The target is a cytosolic protein from Streptococcus.

Target sequence: MVTGLDDAGRQGIDGVYYNPNGHPPYIISEAKYNKAKLGNTLSDGKQMSERWIDRRLENAVGEERIAAIQDAMEFGDVQSHLFNIKQDGRIIVNQLDEMAKKMK

Starting minibinder sequence: SKEEKLANVQEQIKQTRKKLAAAGKSKKKKAKAEKRLRNLAHMAMALWVYINFGDITPDIKNASPETHALLQ

Computed backbone of the complex, before any changes:
Amino acid sequence: MVTGLDDAGRQGIDGVYYNPNGHPPYIISEAKYNKAKLGNTLSDGKQMSERWIDRRLENAVGEERIAAIQDAMEFGDVQSHLFNIKQDGRIIVNQLDEMAKKMK
Amino acid sequence: SKEEKLANVQEQIKQTRKKLAAAGKSKKKKAKAEKRLRNLAHMAMALWVYINFGDITPDIKNASPETHALLQ
């Protein structure tokens, strides 16, 4: 990542992945180390929420890709994942709903 | 293999945690170790997505050079 960790002033999306032959077609992801949590913003809601993502998606993927990904979001073809990386390197993954709440 | 690369990143996380614990009250050393841990976490995430969702293409302009190199 070009930006630093906990880079709230330049806060952006940590990962966007395209899967042309599978489901979901797009994965949007955020990585947090140890006990770091998803943050709340004053104007865009919780980090990784639909509103927060929508406000930052073009910057993350560029003008050529934005329309396709926004369409996929509208039809539920995007999964959002939170990656918790523990001190021993264990990886815990949770899918997030549109309000950035853990599913399951 | 991507699995070997992930295991290596996980080991680097453990070693960097030791540096963080050894930093004492030094804000500079703590910030450096914390920055490295977060970069390693992003690398682990990218490798995990590749391993679990198959041969996917990163579609992000601002991924770190280390992340791009891992996914080649």
């Amino acid at each position: 990542m070009v930006t630093g960790l906990d880079d709230a002033g330049r806060q952006g999306i940590d990962g966007v992945y395209y899967n042309p032959n599978g489901h979901p077609p797009y994965i949007i992801s955020e990585a947090k180390y140890n006990k770091a949590k998803l943050g709340n913003t004053l104007s865009d809601g919780k980090q990784m929420s639909e509103r927060w993502i929508d406000r930052r998606l073009e910057n993350a993927v560029g003008e050529e890709r934005i329309a396709a990904i926004q369409d996929a979001m509208e039809f539920g073809d995007v999964q959002s994942h939170l990656f918790n990386i523990k001190q021993d390197g264990r990886i815990i993954v949770n899918q997030l709903d549109e309000m950035a709440k853990k599913m399951k | 293999s991507k699995e070997e690369k992930l295991a290596n990143v996980q080991e680097q996380i453990k070693q960097t945690r030791k540096k963080l614990a050894a930093a004492g009250k030094s804000k500079k050393k703590k910030a450096k170790a914390e920055k490295r841990l977060r970069n390693l976490a992003h690398m682990a995430m990218a490798l995990w997505v590749y391993i679990n969702f198959g041969d996917i293409t990163p579609d992000i302009k601002n991924a770190s050079p280390e992340t791009h190199a891992l996914l080649q």

All structures and outcomes here are computed predictions, with no experimental confirmation.

## Trial 1: Arg38

The binder takes alanine in place of Arg38, a helix 2 residue with no consistent target contact. Taken alone, this variant is predicted to bind about as tightly as its parent, the starting design. Alanine finds no partner either, so there is probably little to lose here.

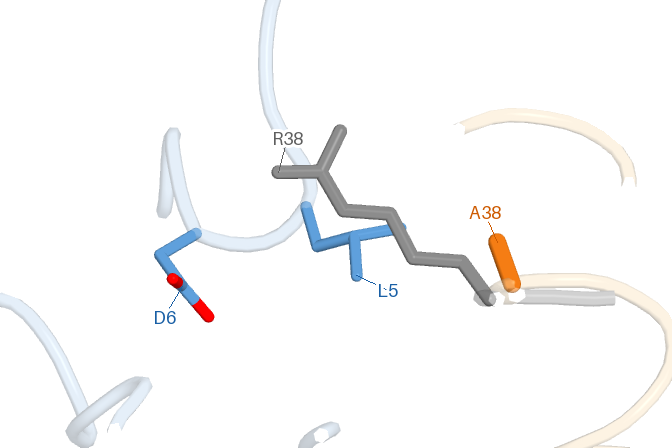
Alanine (orange) in place of binder Arg38 (gray), with target Leu5 and Asp6 in blue. Throughout, dashed lines are the polar contacts of just the one model drawn; a bond that most other predictions lack is treated as absent in the text.

## Trial 2: Ala44

Helix 2 receives glycine in place of Ala44, which grazes target Ile85 and Ile91. Modelled binding is much like the parent's. Glycine grazes only Ile91, suggesting that the missing methyl group contributes little.

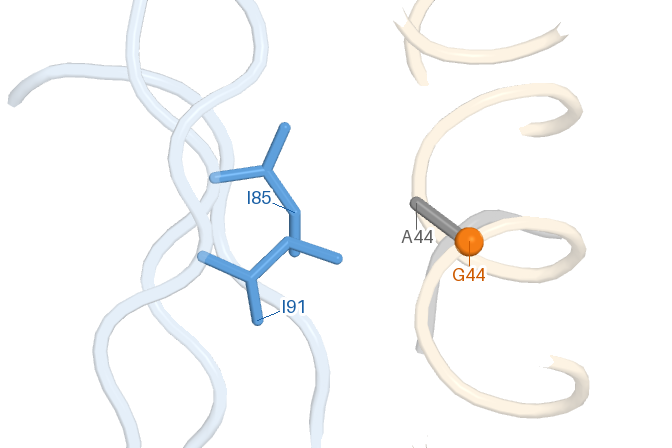
Glycine in place of binder Ala44, with target Ile85 and Ile91.

## Trial 3: Ala41

This trial puts serine in place of Ala41, which rests against target Ile85 from helix 2. The binder's predicted hold is essentially unchanged. Serine brushes target Ala31, Tyr33 and Ile85, and the site appears to tolerate a small polar group.

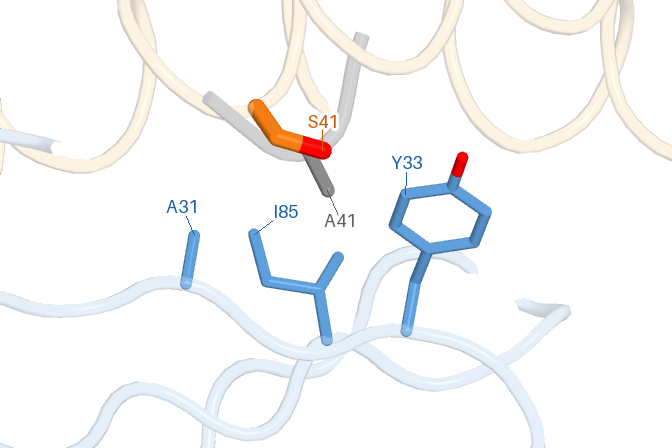
Serine in place of binder Ala41, with target Ala31, Tyr33 and Ile85.

## Trial 4: Ile56

The loop after helix 2 takes valine in place of Ile56, which lies against target Tyr17 and Asn19. Binding is expected to stay about the same. Valine keeps both contacts, so a shorter branched side chain seems sufficient.

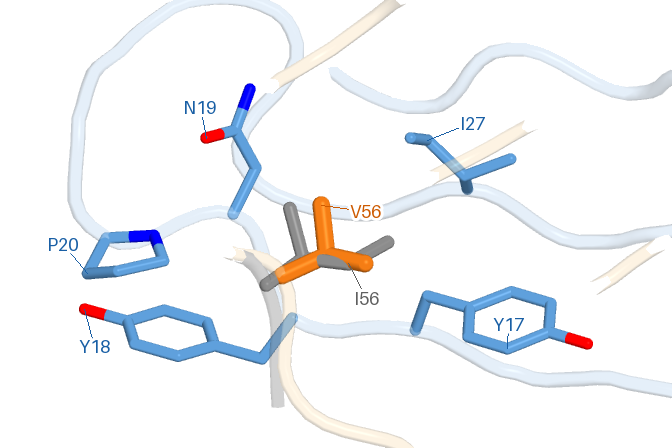
Valine in place of binder Ile56, with target Tyr17, Tyr18, Asn19, Pro20 and Ile27.

## Trial 5: Ile13

Helix 1 carries glutamine in place of Ile13, which sits against target Gly89. In the prediction, this renders the binder less sticky toward the target, and the parent stays. The variant cannot be placed reliably, so its contacts are unknown. A polar amide may suit this spot less well than a hydrocarbon, but that is conjecture.

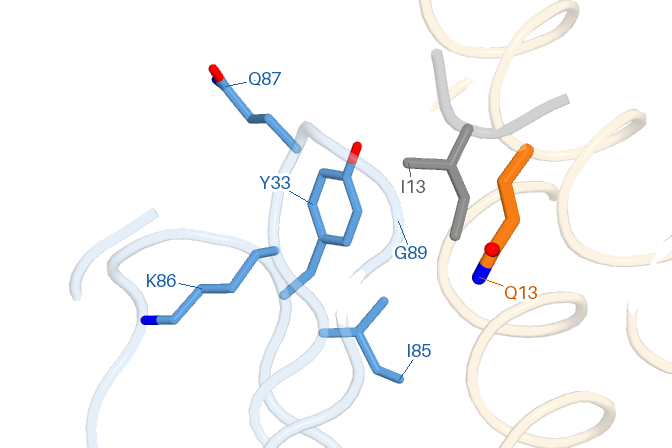
Glutamine in place of binder Ile13, with target Tyr33, Ile85, Lys86, Gln87 and Gly89.

## Trial 6: Ile60

The substitution is methionine in place of Ile60, a binder loop residue touching target Ala60. On its own, it leaves predicted binding about as tight as the parent's. Methionine lies against target Asp14, Gly15 and Val16 instead, apparently an even trade.

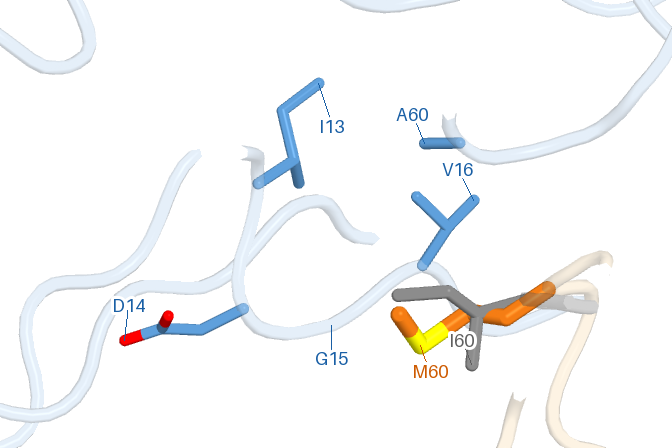
Methionine in place of binder Ile60, with target Asp14, Gly15, Val16 and Ala60.

## Trial 7: Glu34

Helix 2 takes glutamine in place of Glu34, which has no lasting contact with the target in this parent. Computed affinity stays about level. Glutamine is equally unengaged, which probably explains why removing the charge matters little.

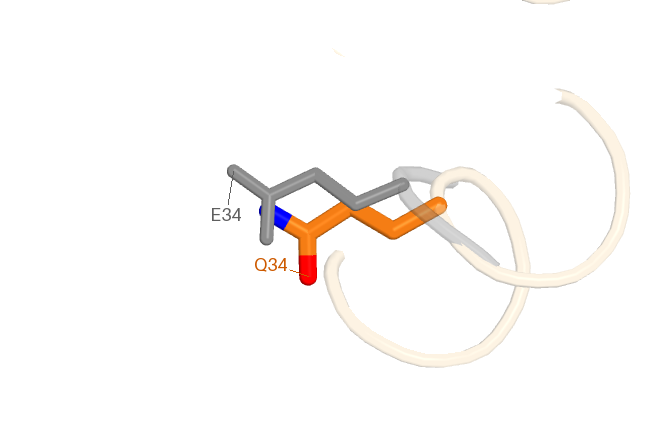
Glutamine in place of binder Glu34, with no target residue close enough to draw.

## Trial 8: Asp59

The binder loop receives leucine in place of Asp59. The aspartate touches target Val16 and Arg65, making a backbone hydrogen bond with the first and a salt bridge with the second. The predicted hold is far stronger, and this variant becomes the parent.

Leucine gives up the salt bridge but keeps the backbone bond and both contacts, and it also reaches target Tyr17, Tyr18 and Tyr26. The likely reason for the gain is that this largely nonpolar patch is better covered by a hydrocarbon than by a carboxylate, which is costly to strip of water. Contacts also shift elsewhere, including a new hydrogen bond from binder Arg17 to target Asn34.

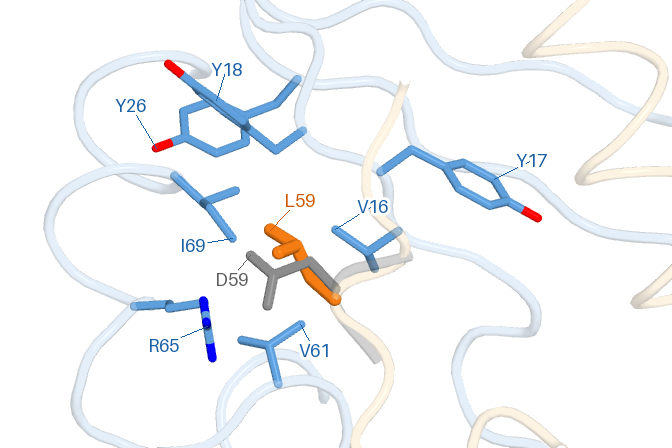
Leucine in place of binder Asp59, with target Val16, Tyr17, Tyr18, Tyr26 and Arg65.

## Trial 9: Asp55

The Leu59 parent takes proline in place of Asp55, a loop residue that skims target Pro20. Binding is expected to strengthen, and the substitution is carried forward.

Proline makes only light contact with target Tyr18, Asn19, Pro20 and Asn21, while binder Lys61 settles against target Ala60. Because its ring restricts the backbone, proline may help by holding the loop in a shape that fits the target.

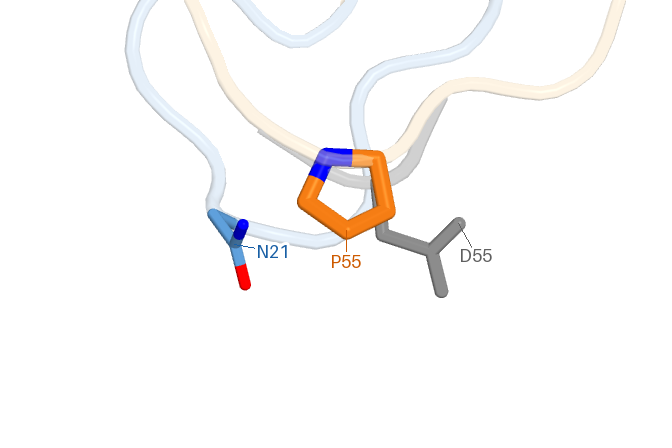
Proline in place of binder Asp55, with target Asn21.

## Trial 10: Glu34

This trial puts glycine in place of binder Glu34, which in the current parent leans on target Val2. Taken alone, the variant is modelled to bind about as tightly as the parent. Glycine only skims target Val2 and Thr3. As with glutamine, the result suggests that this side chain contributes little.

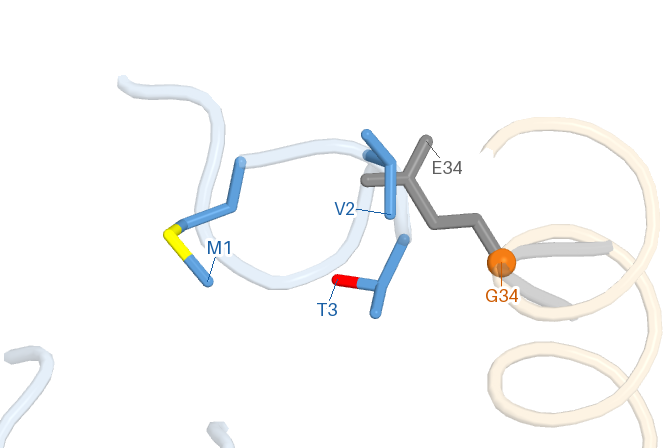
Glycine in place of binder Glu34, with target Met1, Val2 and Thr3.

## Trial 11: Gly54

The binder loop takes tyrosine in place of Gly54, which makes no regular target contact. This binder is predicted to bind more loosely and is set aside. Tyrosine merely brushes target Asn21, and several helix 1 contacts rearrange. Glycine may allow a loop conformation that tyrosine disfavors, though the contacts do not establish this.

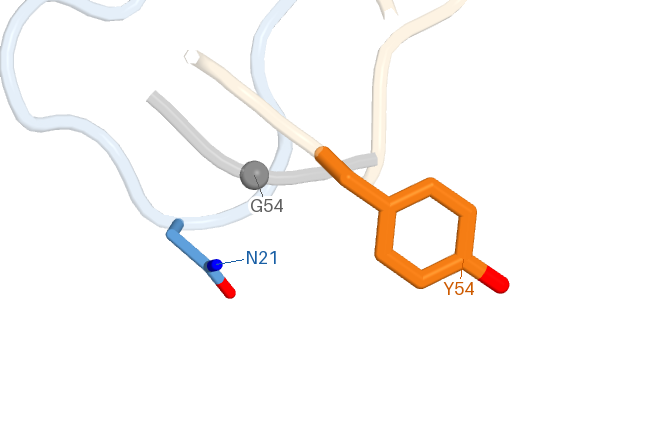
Tyrosine in place of binder Gly54, with target Asn21.

## Trial 12: Val49

Helix 2 receives threonine in place of Val49, which touches target Tyr17 and Ile27. The computed hold is stronger, so Thr49 joins Pro55 and Leu59 in the parent.

Threonine keeps the contact with target Ile27 and loses the one with Tyr17, while the backbone of binder Phe53 gains a hydrogen bond to target Asn21. Threonine resembles valine with a hydroxyl replacing one methyl, and may let the end of the helix settle differently. No hydrogen bond from that hydroxyl to the target appears, so the cause is uncertain.

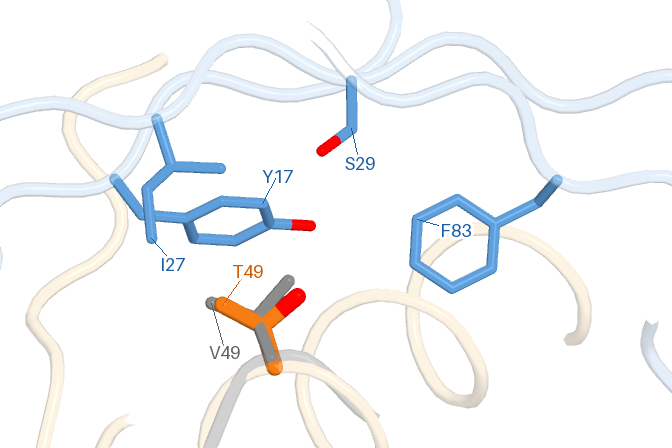
Threonine in place of binder Val49, with target Tyr17, Ile27, Ser29 and Phe83.

## Trial 13: His42

The substitution is glutamine in place of His42, a helix 2 residue in faint contact with target Leu5, Asp14 and Tyr17. Binding is expected to persist largely unchanged. Glutamine grazes only Tyr17, suggesting that the histidine ring adds little in this parent.

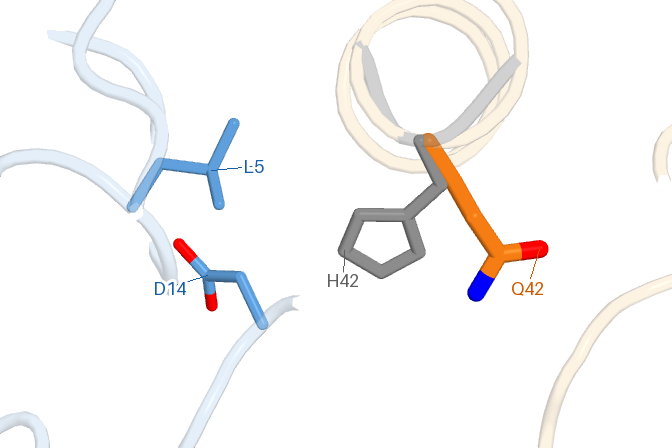
Glutamine in place of binder His42, with target Leu5 and Asp14.

## Trial 14: Ala41

The binder takes leucine in place of Ala41, which now rests against target Tyr33. As modelled, this makes it neither noticeably more nor less sticky. Leucine reaches both Tyr33 and Ile85 on the target, but binder Ile13 loses its contact with Ile85, among other shifts. Gains and losses may cancel at a site that also tolerates serine.

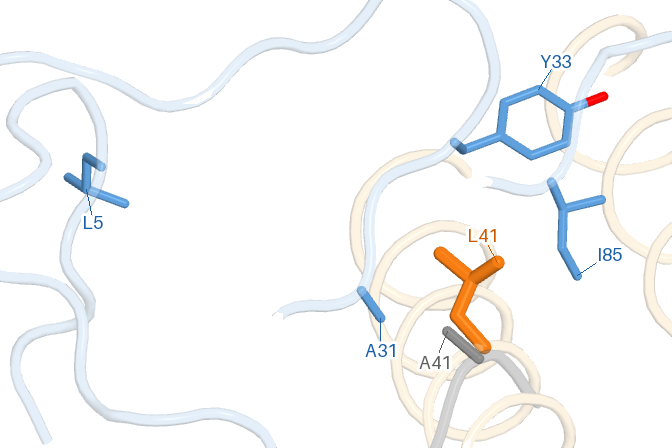
Leucine in place of binder Ala41, with target Leu5, Ala31, Tyr33 and Ile85.

## Trial 15: Pro55

The binder loop carries leucine in place of Pro55, which lightly touches target Tyr18, Asn19 and Pro20. By itself, this is predicted to loosen binding, so proline stays. Leucine makes the same light contacts, but farther along the loop Ile60 shifts from target Gly15 and Val16 to Asp14 and Ala60. Proline's advantage over both aspartate and leucine points to backbone shape as the likely factor.

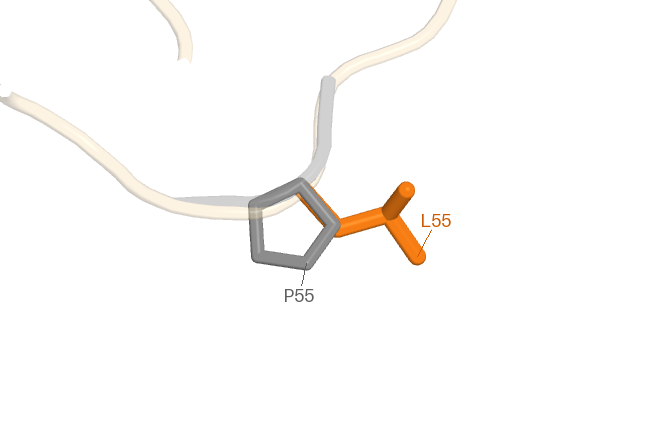
Leucine in place of binder Pro55, with no target residue close enough to draw.

## Trial 16: Leu40

Helix 2 takes glycine in place of Leu40, which just reaches target Tyr33. Modelled binding is looser, and the parent is kept. Glycine has no stable target contact, and the hydrogen bonds from binder Leu37 to target Tyr33 and from binder Arg17 to target Asn34 disappear. Leucine probably supports the helical structure that positions those residues, a role for which flexible glycine is poorly suited.

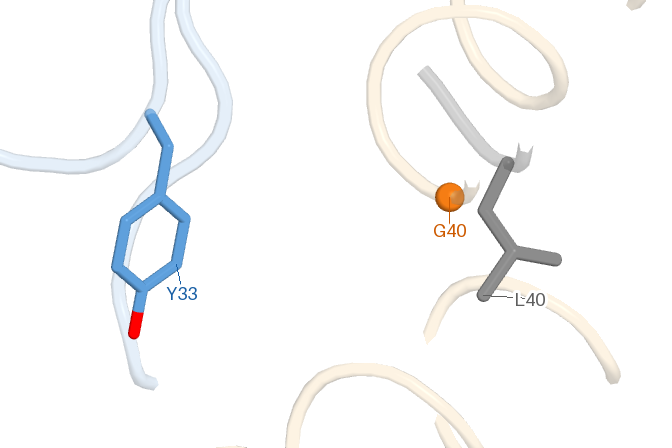
Glycine in place of binder Leu40, with target Tyr33.

## Trial 17: Ala46

This trial puts phenylalanine in place of Ala46, which meets target Tyr17 from helix 2. The predicted hold is weaker, so alanine stays. Phenylalanine still meets only Tyr17, while binder Arg17 and Lys61 lose their hydrogen bonds to target Asn34 and Asn59, respectively. The bulky ring may nudge the binder out of its fit.

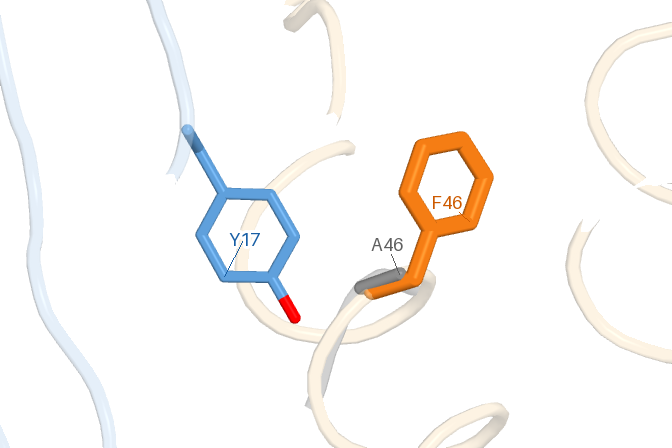
Phenylalanine in place of binder Ala46, with target Tyr17.

## The final design and what the target wants

The best design in the series has threonine in place of Val49, proline in place of Asp55 and leucine in place of Asp59. Its predicted binding is far stronger than the starting design's, and its interface is modelled with confidence.

Final sequence: SKEEKLANVQEQIKQTRKKLAAAGKSKKKKAKAEKRLRNLAHMAMALWTYINFGPITPLIKNASPETHALLQ

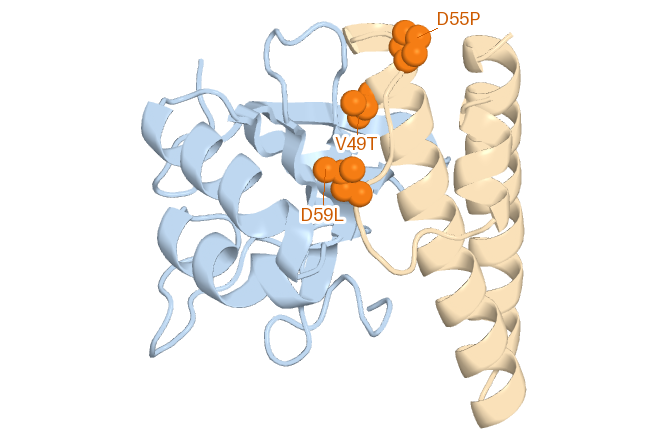
The final complex, with the target pale blue, the binder pale orange, and binder Thr49, Pro55 and Leu59 as orange spheres.

Above all, the predictions favor a nonpolar side chain, here leucine, at binder position 59, against target Val16, Tyr17, Tyr18 and Tyr26. The surrounding loop is held by backbone hydrogen bonds from binder Thr57, Leu59 and Lys61 to target Tyr18, Val16 and Ala60, respectively. The predictions also favor proline at binder position 55, glycine at 54, threonine at 49, a small side chain at 46, and the existing aliphatic residues at 13 and 40.

Large hydrophobic side chains on helix 2 cover the target's strands: binder Met45 and Trp48 meet target Phe83, and binder Phe53 meets target Ile27 and His81. They are never varied, so their importance is inferred from contacts alone. Binder positions 34, 38, 41, 42, 44, 56 and 60 tolerate the substitutions tried, without clear gain.

The predictions argue against aspartate at binder position 59, aspartate or leucine at 55, the bulky aromatics tried at 46 and 54, glycine at 40 and, with less structural support, glutamine at 13.